A proline sits at the centre of this site on PurS, a subunit of phosphoribosylformylglycinamidine synthase from Alicyclobacillus. It begins a helix flanked by loops, which a 92-residue minibinder covers mainly with its first and third helices. All structures and binding effects described here are computed predictions, not laboratory measurements.

Target sequence: MKTFDVEVRVWLKPSVFDPQGHAVEQALHTLGFDGAQNVRIGKYMHLTVTGDTEEEARKSVEQMCERVLSNPVMETYAYELKETVV

Starting binder: MSREEYLRQVEAIVEFFKDMMRSQAEIMKELLRDSPVLVAGVEEGLELFLEALEEAAEEKVKKGMSPEEIARQLAKEAFKKFEKAIEKARAQ

The predicted pose of the binder on its target:
Amino acid sequence: MKTFDVEVRVWLKPSVFDPQGHAVEQALHTLGFDGAQNVRIGKYMHLTVTGDTEEEARKSVEQMCERVLSNPVMETYAYELKETVV
Amino acid sequence: MSREEYLRQVEAIVEFFKDMMRSQAEIMKELLRDSPVLVAGVEEGLELFLEALEEAAEEKVKKGMSPEEIARQLAKEAFKKFEKAIEKARAQ
Repeated sequence: MKTFDVEVRVWLKPSVFDPQGHAVEQALHTLGFDGAQNVRIGKYMHLTVTGDTEEEARKSVEQMCERVLSNPVMETYAYELKETVV
Repeated sequence: MSREEYLRQVEAIVEFFKDMMRSQAEIMKELLRDSPVLVAGVEEGLELFLEALEEAAEEKVKKGMSPEEIARQLAKEAFKKFEKAIEKARAQ
């Protein structure tokens, strides 16, 4: 049984309009940061997982991303996985 | 895809955008807390966004638009209402 550190990034697909990003951009302009443009917002997650092999851990993380951590219609994800070595 | 599954997918898209903008509006109200006029503008803008999002979703469902196309376009029309409310508040 091995432990893995995982970083997950989730962001809207490029074709999806990002109202959160536009709202942040509008707020930045209101506060005087007029040069801020094309703001887009995503999610960053850090977790640990366990598995007998790296391959099993990767499959588990991919299922987590596809079923829970992202909305596959709206979002894209990427992850990095590294065994926790002591 | 069944009618039931189609409507469930559309509802999930609507709720995704609603949750996103509710959270963002709370952040904006905190950032702008020194201006009651701008805070009120954010609150009005959110209400208009949520209403417009529902109306746009109903229209797109009636047109038989796929969930994927709805996801691409839905929030754009509704966001114009939010933006207008903030701009109106800034002009005061």

Target residues are labelled as such, and all others belong to the binder.

The first variant combines M28->S, L38->V and A71->L, and underperforms the starting design in silico. Originally, M28 lies against target A23 and A27, L38 grazes target T30, and A71 meets target M74. The variant cannot be placed reliably, so contacts cannot explain the loss. The start remains the working design.

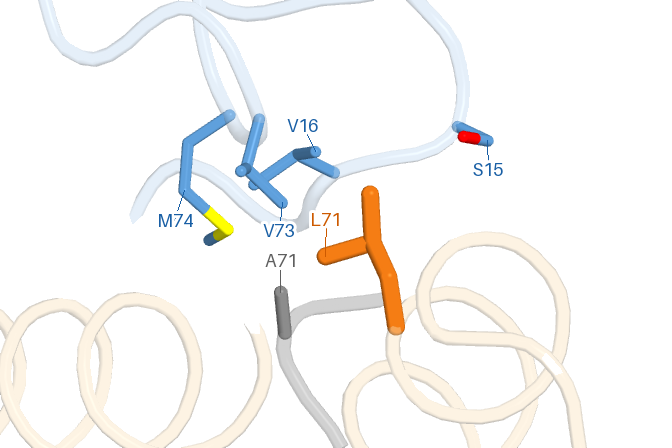
A71->L beside target S15, V16, V73 and M74, with the old side chain gray, the new one orange and target residues blue. Dashes in these pictures mark polar contacts in a single prediction; only those that persist from model to model count as bonds in the text.

With F16->Q in helix 1, predicted affinity increases greatly. The phenylalanine rests against target L12, N71, M74 and E75. Glutamine keeps the methionine contact and hydrogen-bonds to target N71 and E75, probably satisfying polar groups that the ring merely covers. Q16 enters the working design.

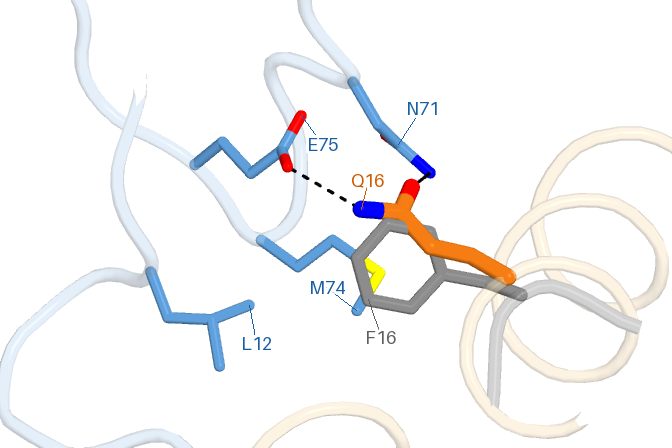
F16->Q among target L12, N71, M74 and E75.

Together, L31->M and R72->E are predicted to stabilize the complex. Position 31 has no consistent target contact before or after, while E72 in helix 3 adds a hydrogen bond to target S15, which arginine only touches. That bond may help, though neither substitution is tested alone. Both are carried forward.

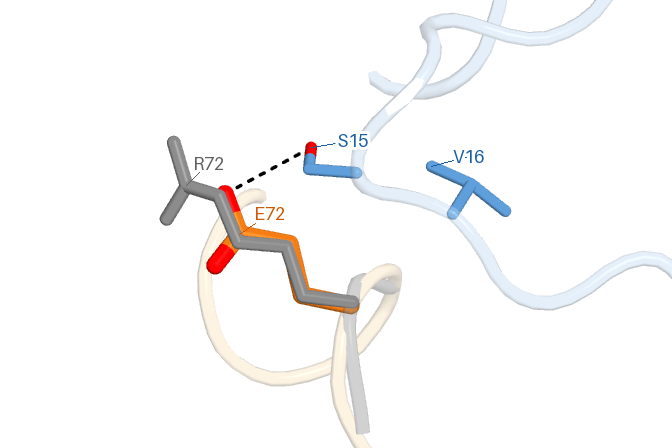
R72->E near target S15 and V16.

S23->A with A75->L is predicted to destabilize the complex severely. Position 23 loses a glancing contact with target Q20. A75 sits against target P19, and leucine also reaches target F17, but the binder's F17 and F49 come off the proline. The larger side chain may wedge its neighbours away.

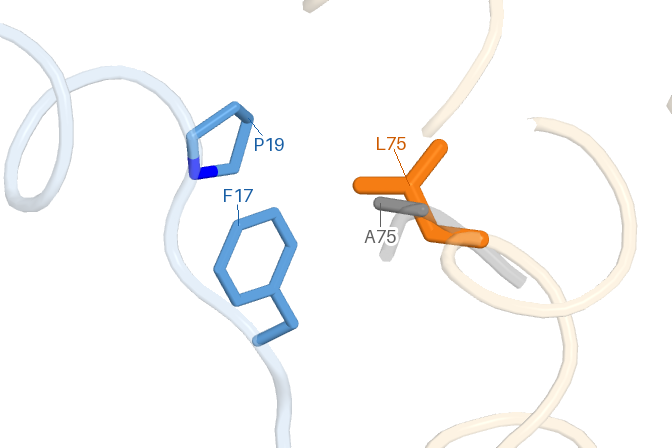
A75->L with target F17 and P19.

Predicted affinity decreases with Q16->M, F17->L and F79->W. Methionine cannot replace the glutamine's hydrogen bond to target E75, and leucine no longer reaches target V16. Tryptophan keeps all the partners of F79, making the two helix 1 changes the likelier causes.

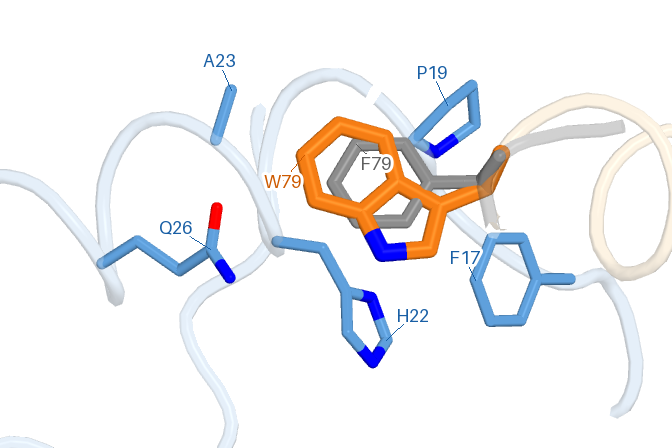
F79->W against target F17, P19, H22, A23 and Q26.

A variant carrying Q16->F, K76->Q and E83->L underperforms by a wide margin in silico. Position 76 still meets target F17, but positions 16 and 83 trade their hydrogen bonds to target E75 and Q26 for nonpolar contact. This agrees with the earlier preference for glutamine at 16.

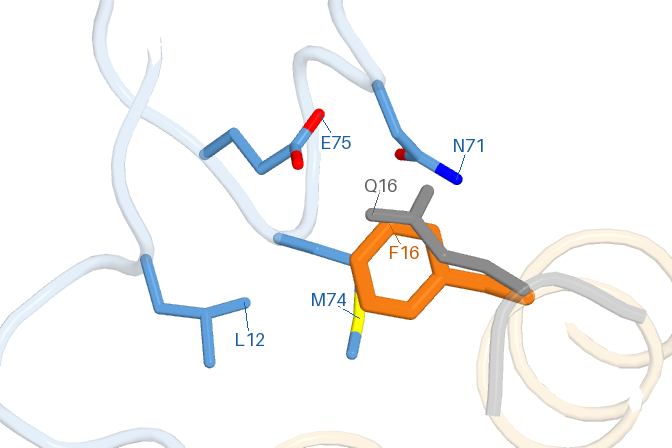
Q16->F among target L12, N71, M74 and E75.

Pairing F79->W with E83->M leaves predicted affinity about the same. Either ring covers target F17, P19, H22 and A23, and methionine touches target Q26 without the glutamate's hydrogen bond. That bond appears dispensable in this combination, but neither substitution is kept.

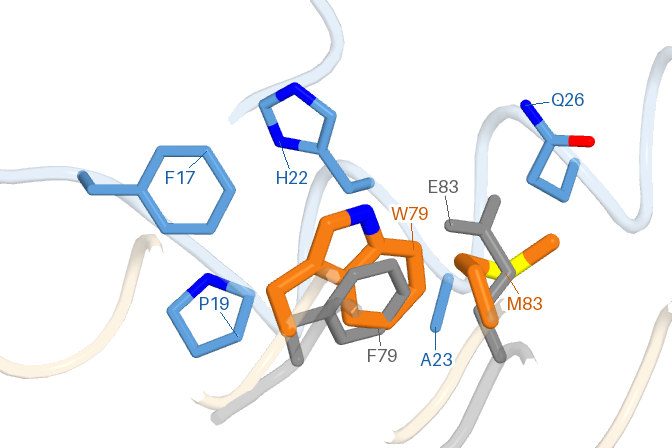
F79->W and E83->M facing target F17, P19, H22, A23 and Q26.

The combination of Q24->G, I86->F and R90->K outperforms the working design in silico. Glycine gives up most of the contact with target Q20, while F86 and K90 only brush the target helix. Elsewhere, M20 gains target L12 and D18, and I27 gains target V24, although E72 loses its hydrogen bond. Removing the side chain at 24 may let helix 1 settle closer. All three substitutions join the working design.

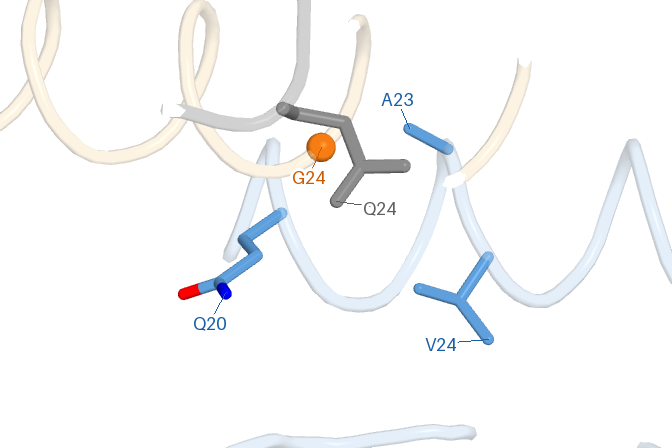
Q24->G opposite target Q20, A23 and V24.

L32->R alone sharply decreases predicted affinity. The leucine lies against target T30 and L31, whereas the arginine variant yields no dependable binding arrangement. A long, charged side chain is probably a poor match for this largely nonpolar end of the target helix.

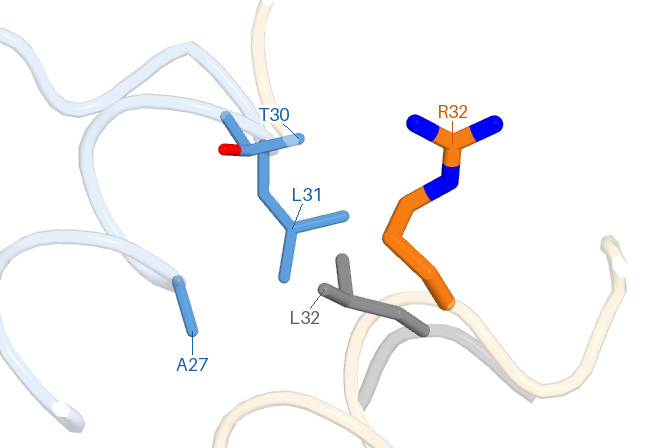
L32->R, laid onto the earlier design's pose, with target A27, T30 and L31.

G24->S, I27->V and F86->H are jointly predicted to destabilize the complex. Serine hydrogen-bonds to the backbone of target Q20 and histidine to target T30, where their predecessors make only light contact. However, the shorter valine loses target V24, and M31 loses target L28. The new bonds apparently do not repay the lost packing.

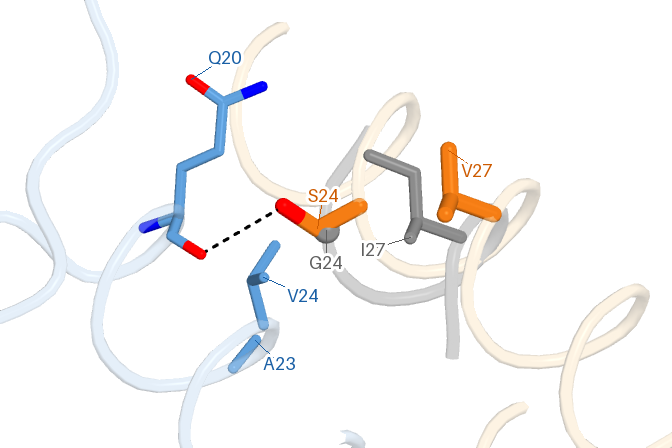
G24->S and I27->V with target Q20, A23 and V24.

With M21->Q, L32->F and A75->I, the binder underperforms heavily in silico. Position 21 loosens its hold on target P19, and position 75 leaves that proline for target F17. Phenylalanine also fails to keep the leucine's contacts with target T30 and L31. Two nonpolar patches suffer at once, so the blame cannot be divided.

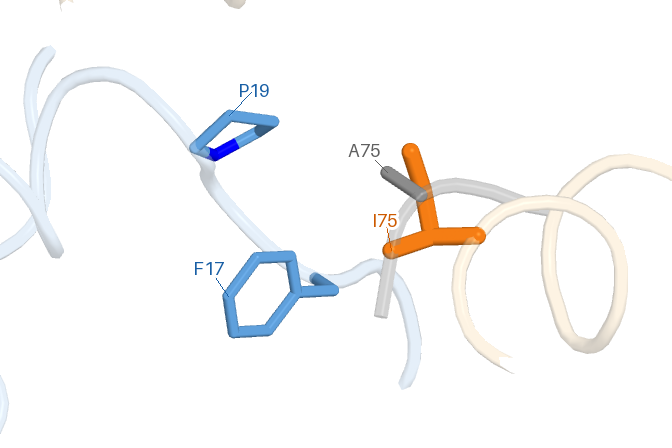
A75->I beside target F17 and P19.

Predicted affinity is essentially unchanged by M20->Q with A75->G. Glutamine keeps target P19 but loses target L12 and D18, and glycine gives up the alanine's contact with the proline. Shrinking position 75 seems easier to tolerate than enlarging it. The working design stays as it is.

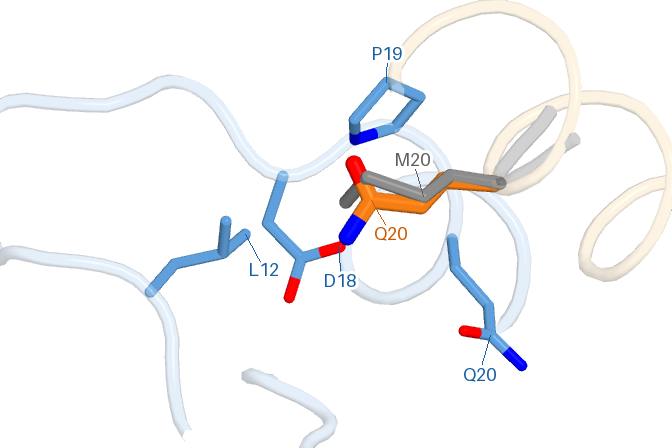
M20->Q near target L12, D18, P19 and Q20.

The variant with I13->L, M20->R and F79->Y roughly matches the working design in silico. Leucine retains target V73 and M74, arginine forms salt bridges with target D18 and E75, and tyrosine adds hydrogen bonds to target Q26 and the helix backbone. Meanwhile, Q16 loses its bond to target N71 and E83 its bond to target Q26, perhaps cancelling the gains. None is adopted.

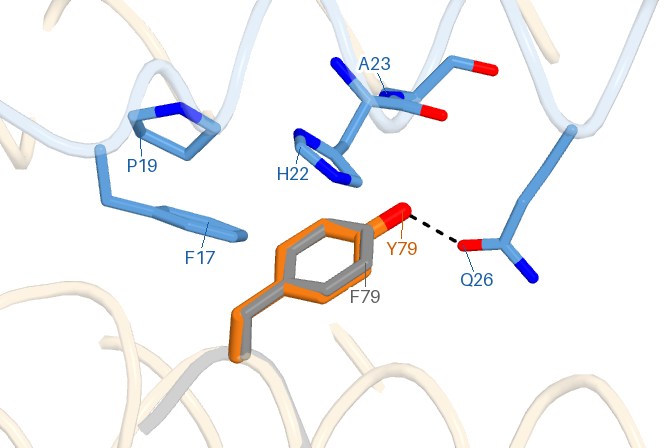
F79->Y with target F17, P19, H22, A23 and Q26.

Introducing M28->F, L32->F and F82->H is predicted to destabilize the complex strongly. The phenylalanines lose nearly all the packing of M28 and L32 along target A23, A27, T30 and L31, and the binder shifts. H82 gains a hydrogen bond to target H22, but rigid rings seem to fit this helix less well than aliphatic chains.

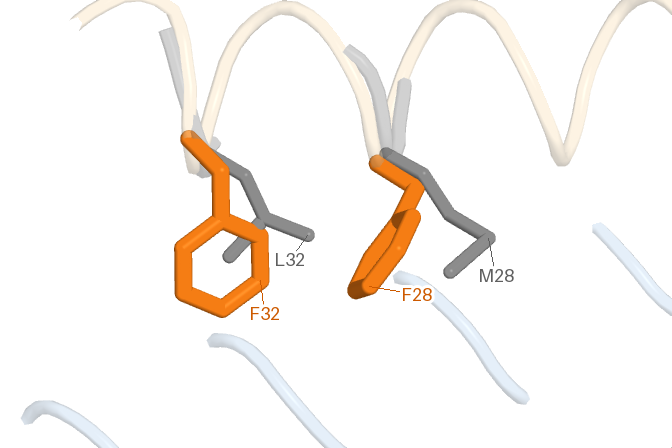
M28->F and L32->F, with the old binder laid onto the new pose and no target residue close enough to draw.

A large decrease in predicted affinity follows F17->L, F79->R and E83->M. Leucine loses target V16 and P19, and arginine retains only target F17 from the broad patch under F79. The binder moves, with M83 leaving target Q26 for target F17 and H22. Removing both rings around the proline plausibly unseats the interface.

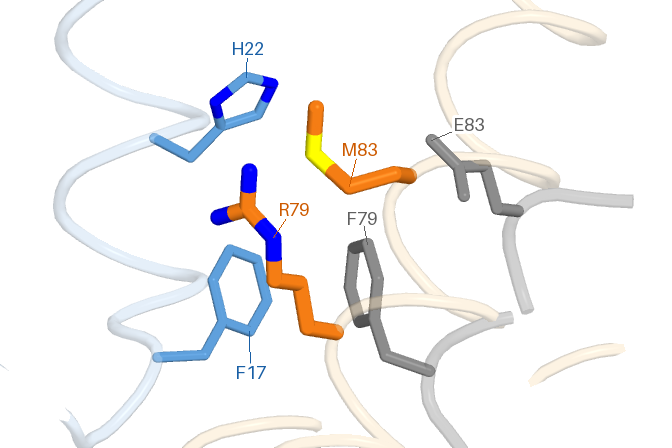
F79->R and E83->M near target F17 and H22, with the old binder laid onto the new pose.

I13->Y with G24->S greatly underperforms in silico. Tyrosine meets target V73 and M74 as isoleucine does, and serine presses on target Q20. As in the other S24 variant, M20 loses target D18 and position 27 loses target V24. Even a small side chain at 24 may hold the helices apart, though tyrosine's bulk could contribute.

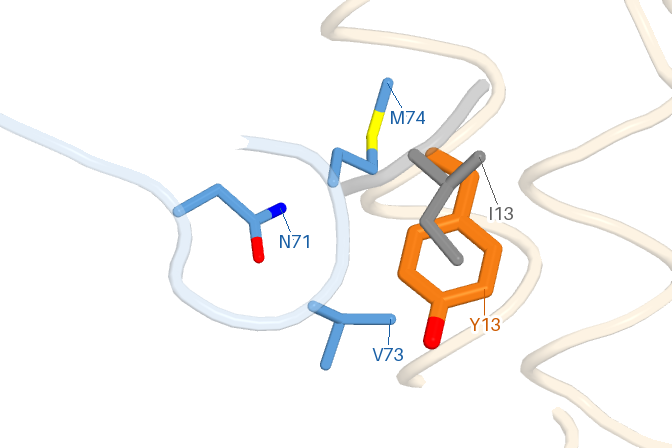
I13->Y beside target N71, V73 and M74.

On its own, F79->Y is predicted to destabilize the complex drastically. Phenylalanine spans target F17, P19, H22, A23 and Q26, but the variant has no trustworthy placement. The added hydroxyl may be hard to accommodate. Since tyrosine is tolerated alongside L13 and R20, its cost seems to depend on context.

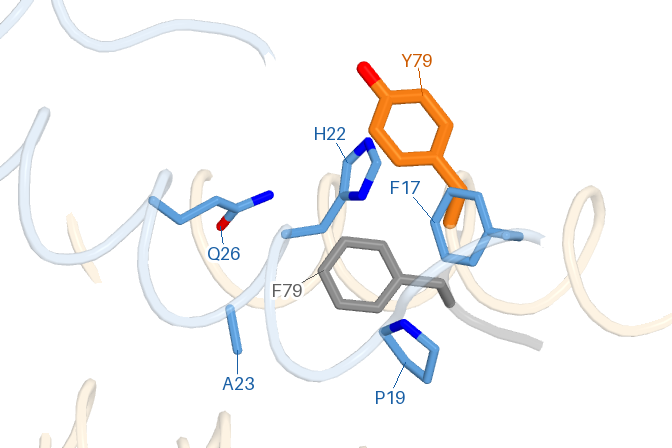
F79->Y, laid onto the earlier design's pose, with target F17, P19, H22, A23 and Q26.

Combining M31->E and A71->P decreases predicted affinity. M31 by now covers target A27, L28 and L31, and glutamate keeps only the last. Proline sits more firmly on target V16, V73 and M74 than alanine, but A75 loses target P19. Either charge on a nonpolar patch or strain in helix 3 could be responsible.

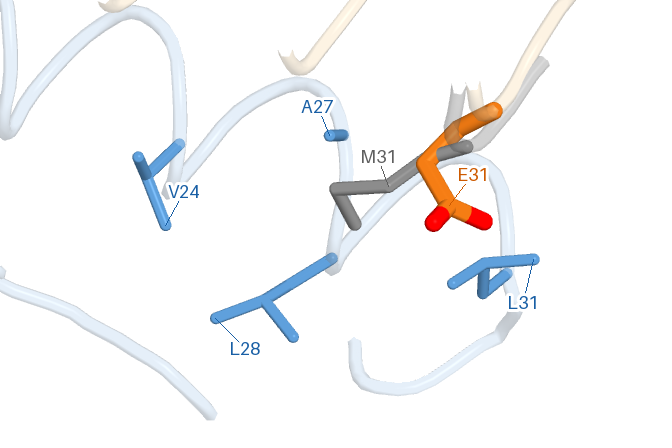
M31->E facing target V24, A27, L28 and L31.

The best design overall carries F16->Q, Q24->G, L31->M, R72->E, I86->F and R90->K, and far outperforms the start in silico.

Its sequence: MSREEYLRQVEAIVEQFKDMMRSGAEIMKEMLRDSPVLVAGVEEGLELFLEALEEAAEEKVKKGMSPEEIAEQLAKEAFKKFEKAFEKAKAQ

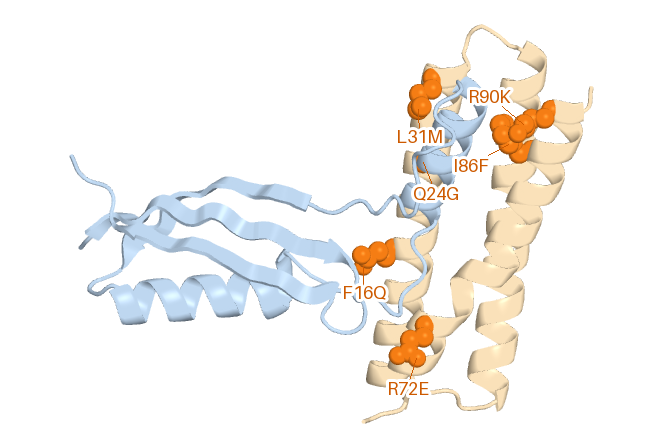
The whole final complex, with the target pale blue, the binder pale orange and side chains that differ from the start as orange spheres.

The predictions favor a binder that surrounds target P19 with nonpolar side chains: phenylalanines at 17, 49 and 79, methionine at 21 and a small residue at 75. The clearest polar preference is glutamine at 16, bonding to target N71 and E75. Along the target helix, they favor aliphatic I27, M28, M31 and L32 with glycine at 24, although most of that evidence comes from combined substitutions. Positions 20 and 83 appear more permissive. The predictions argue against bulk at 75, rings at 28 and 32, charge at 31, 32 or 79, tyrosine alone at 79, and hydrogen bonds gained at the expense of packing along the target helix.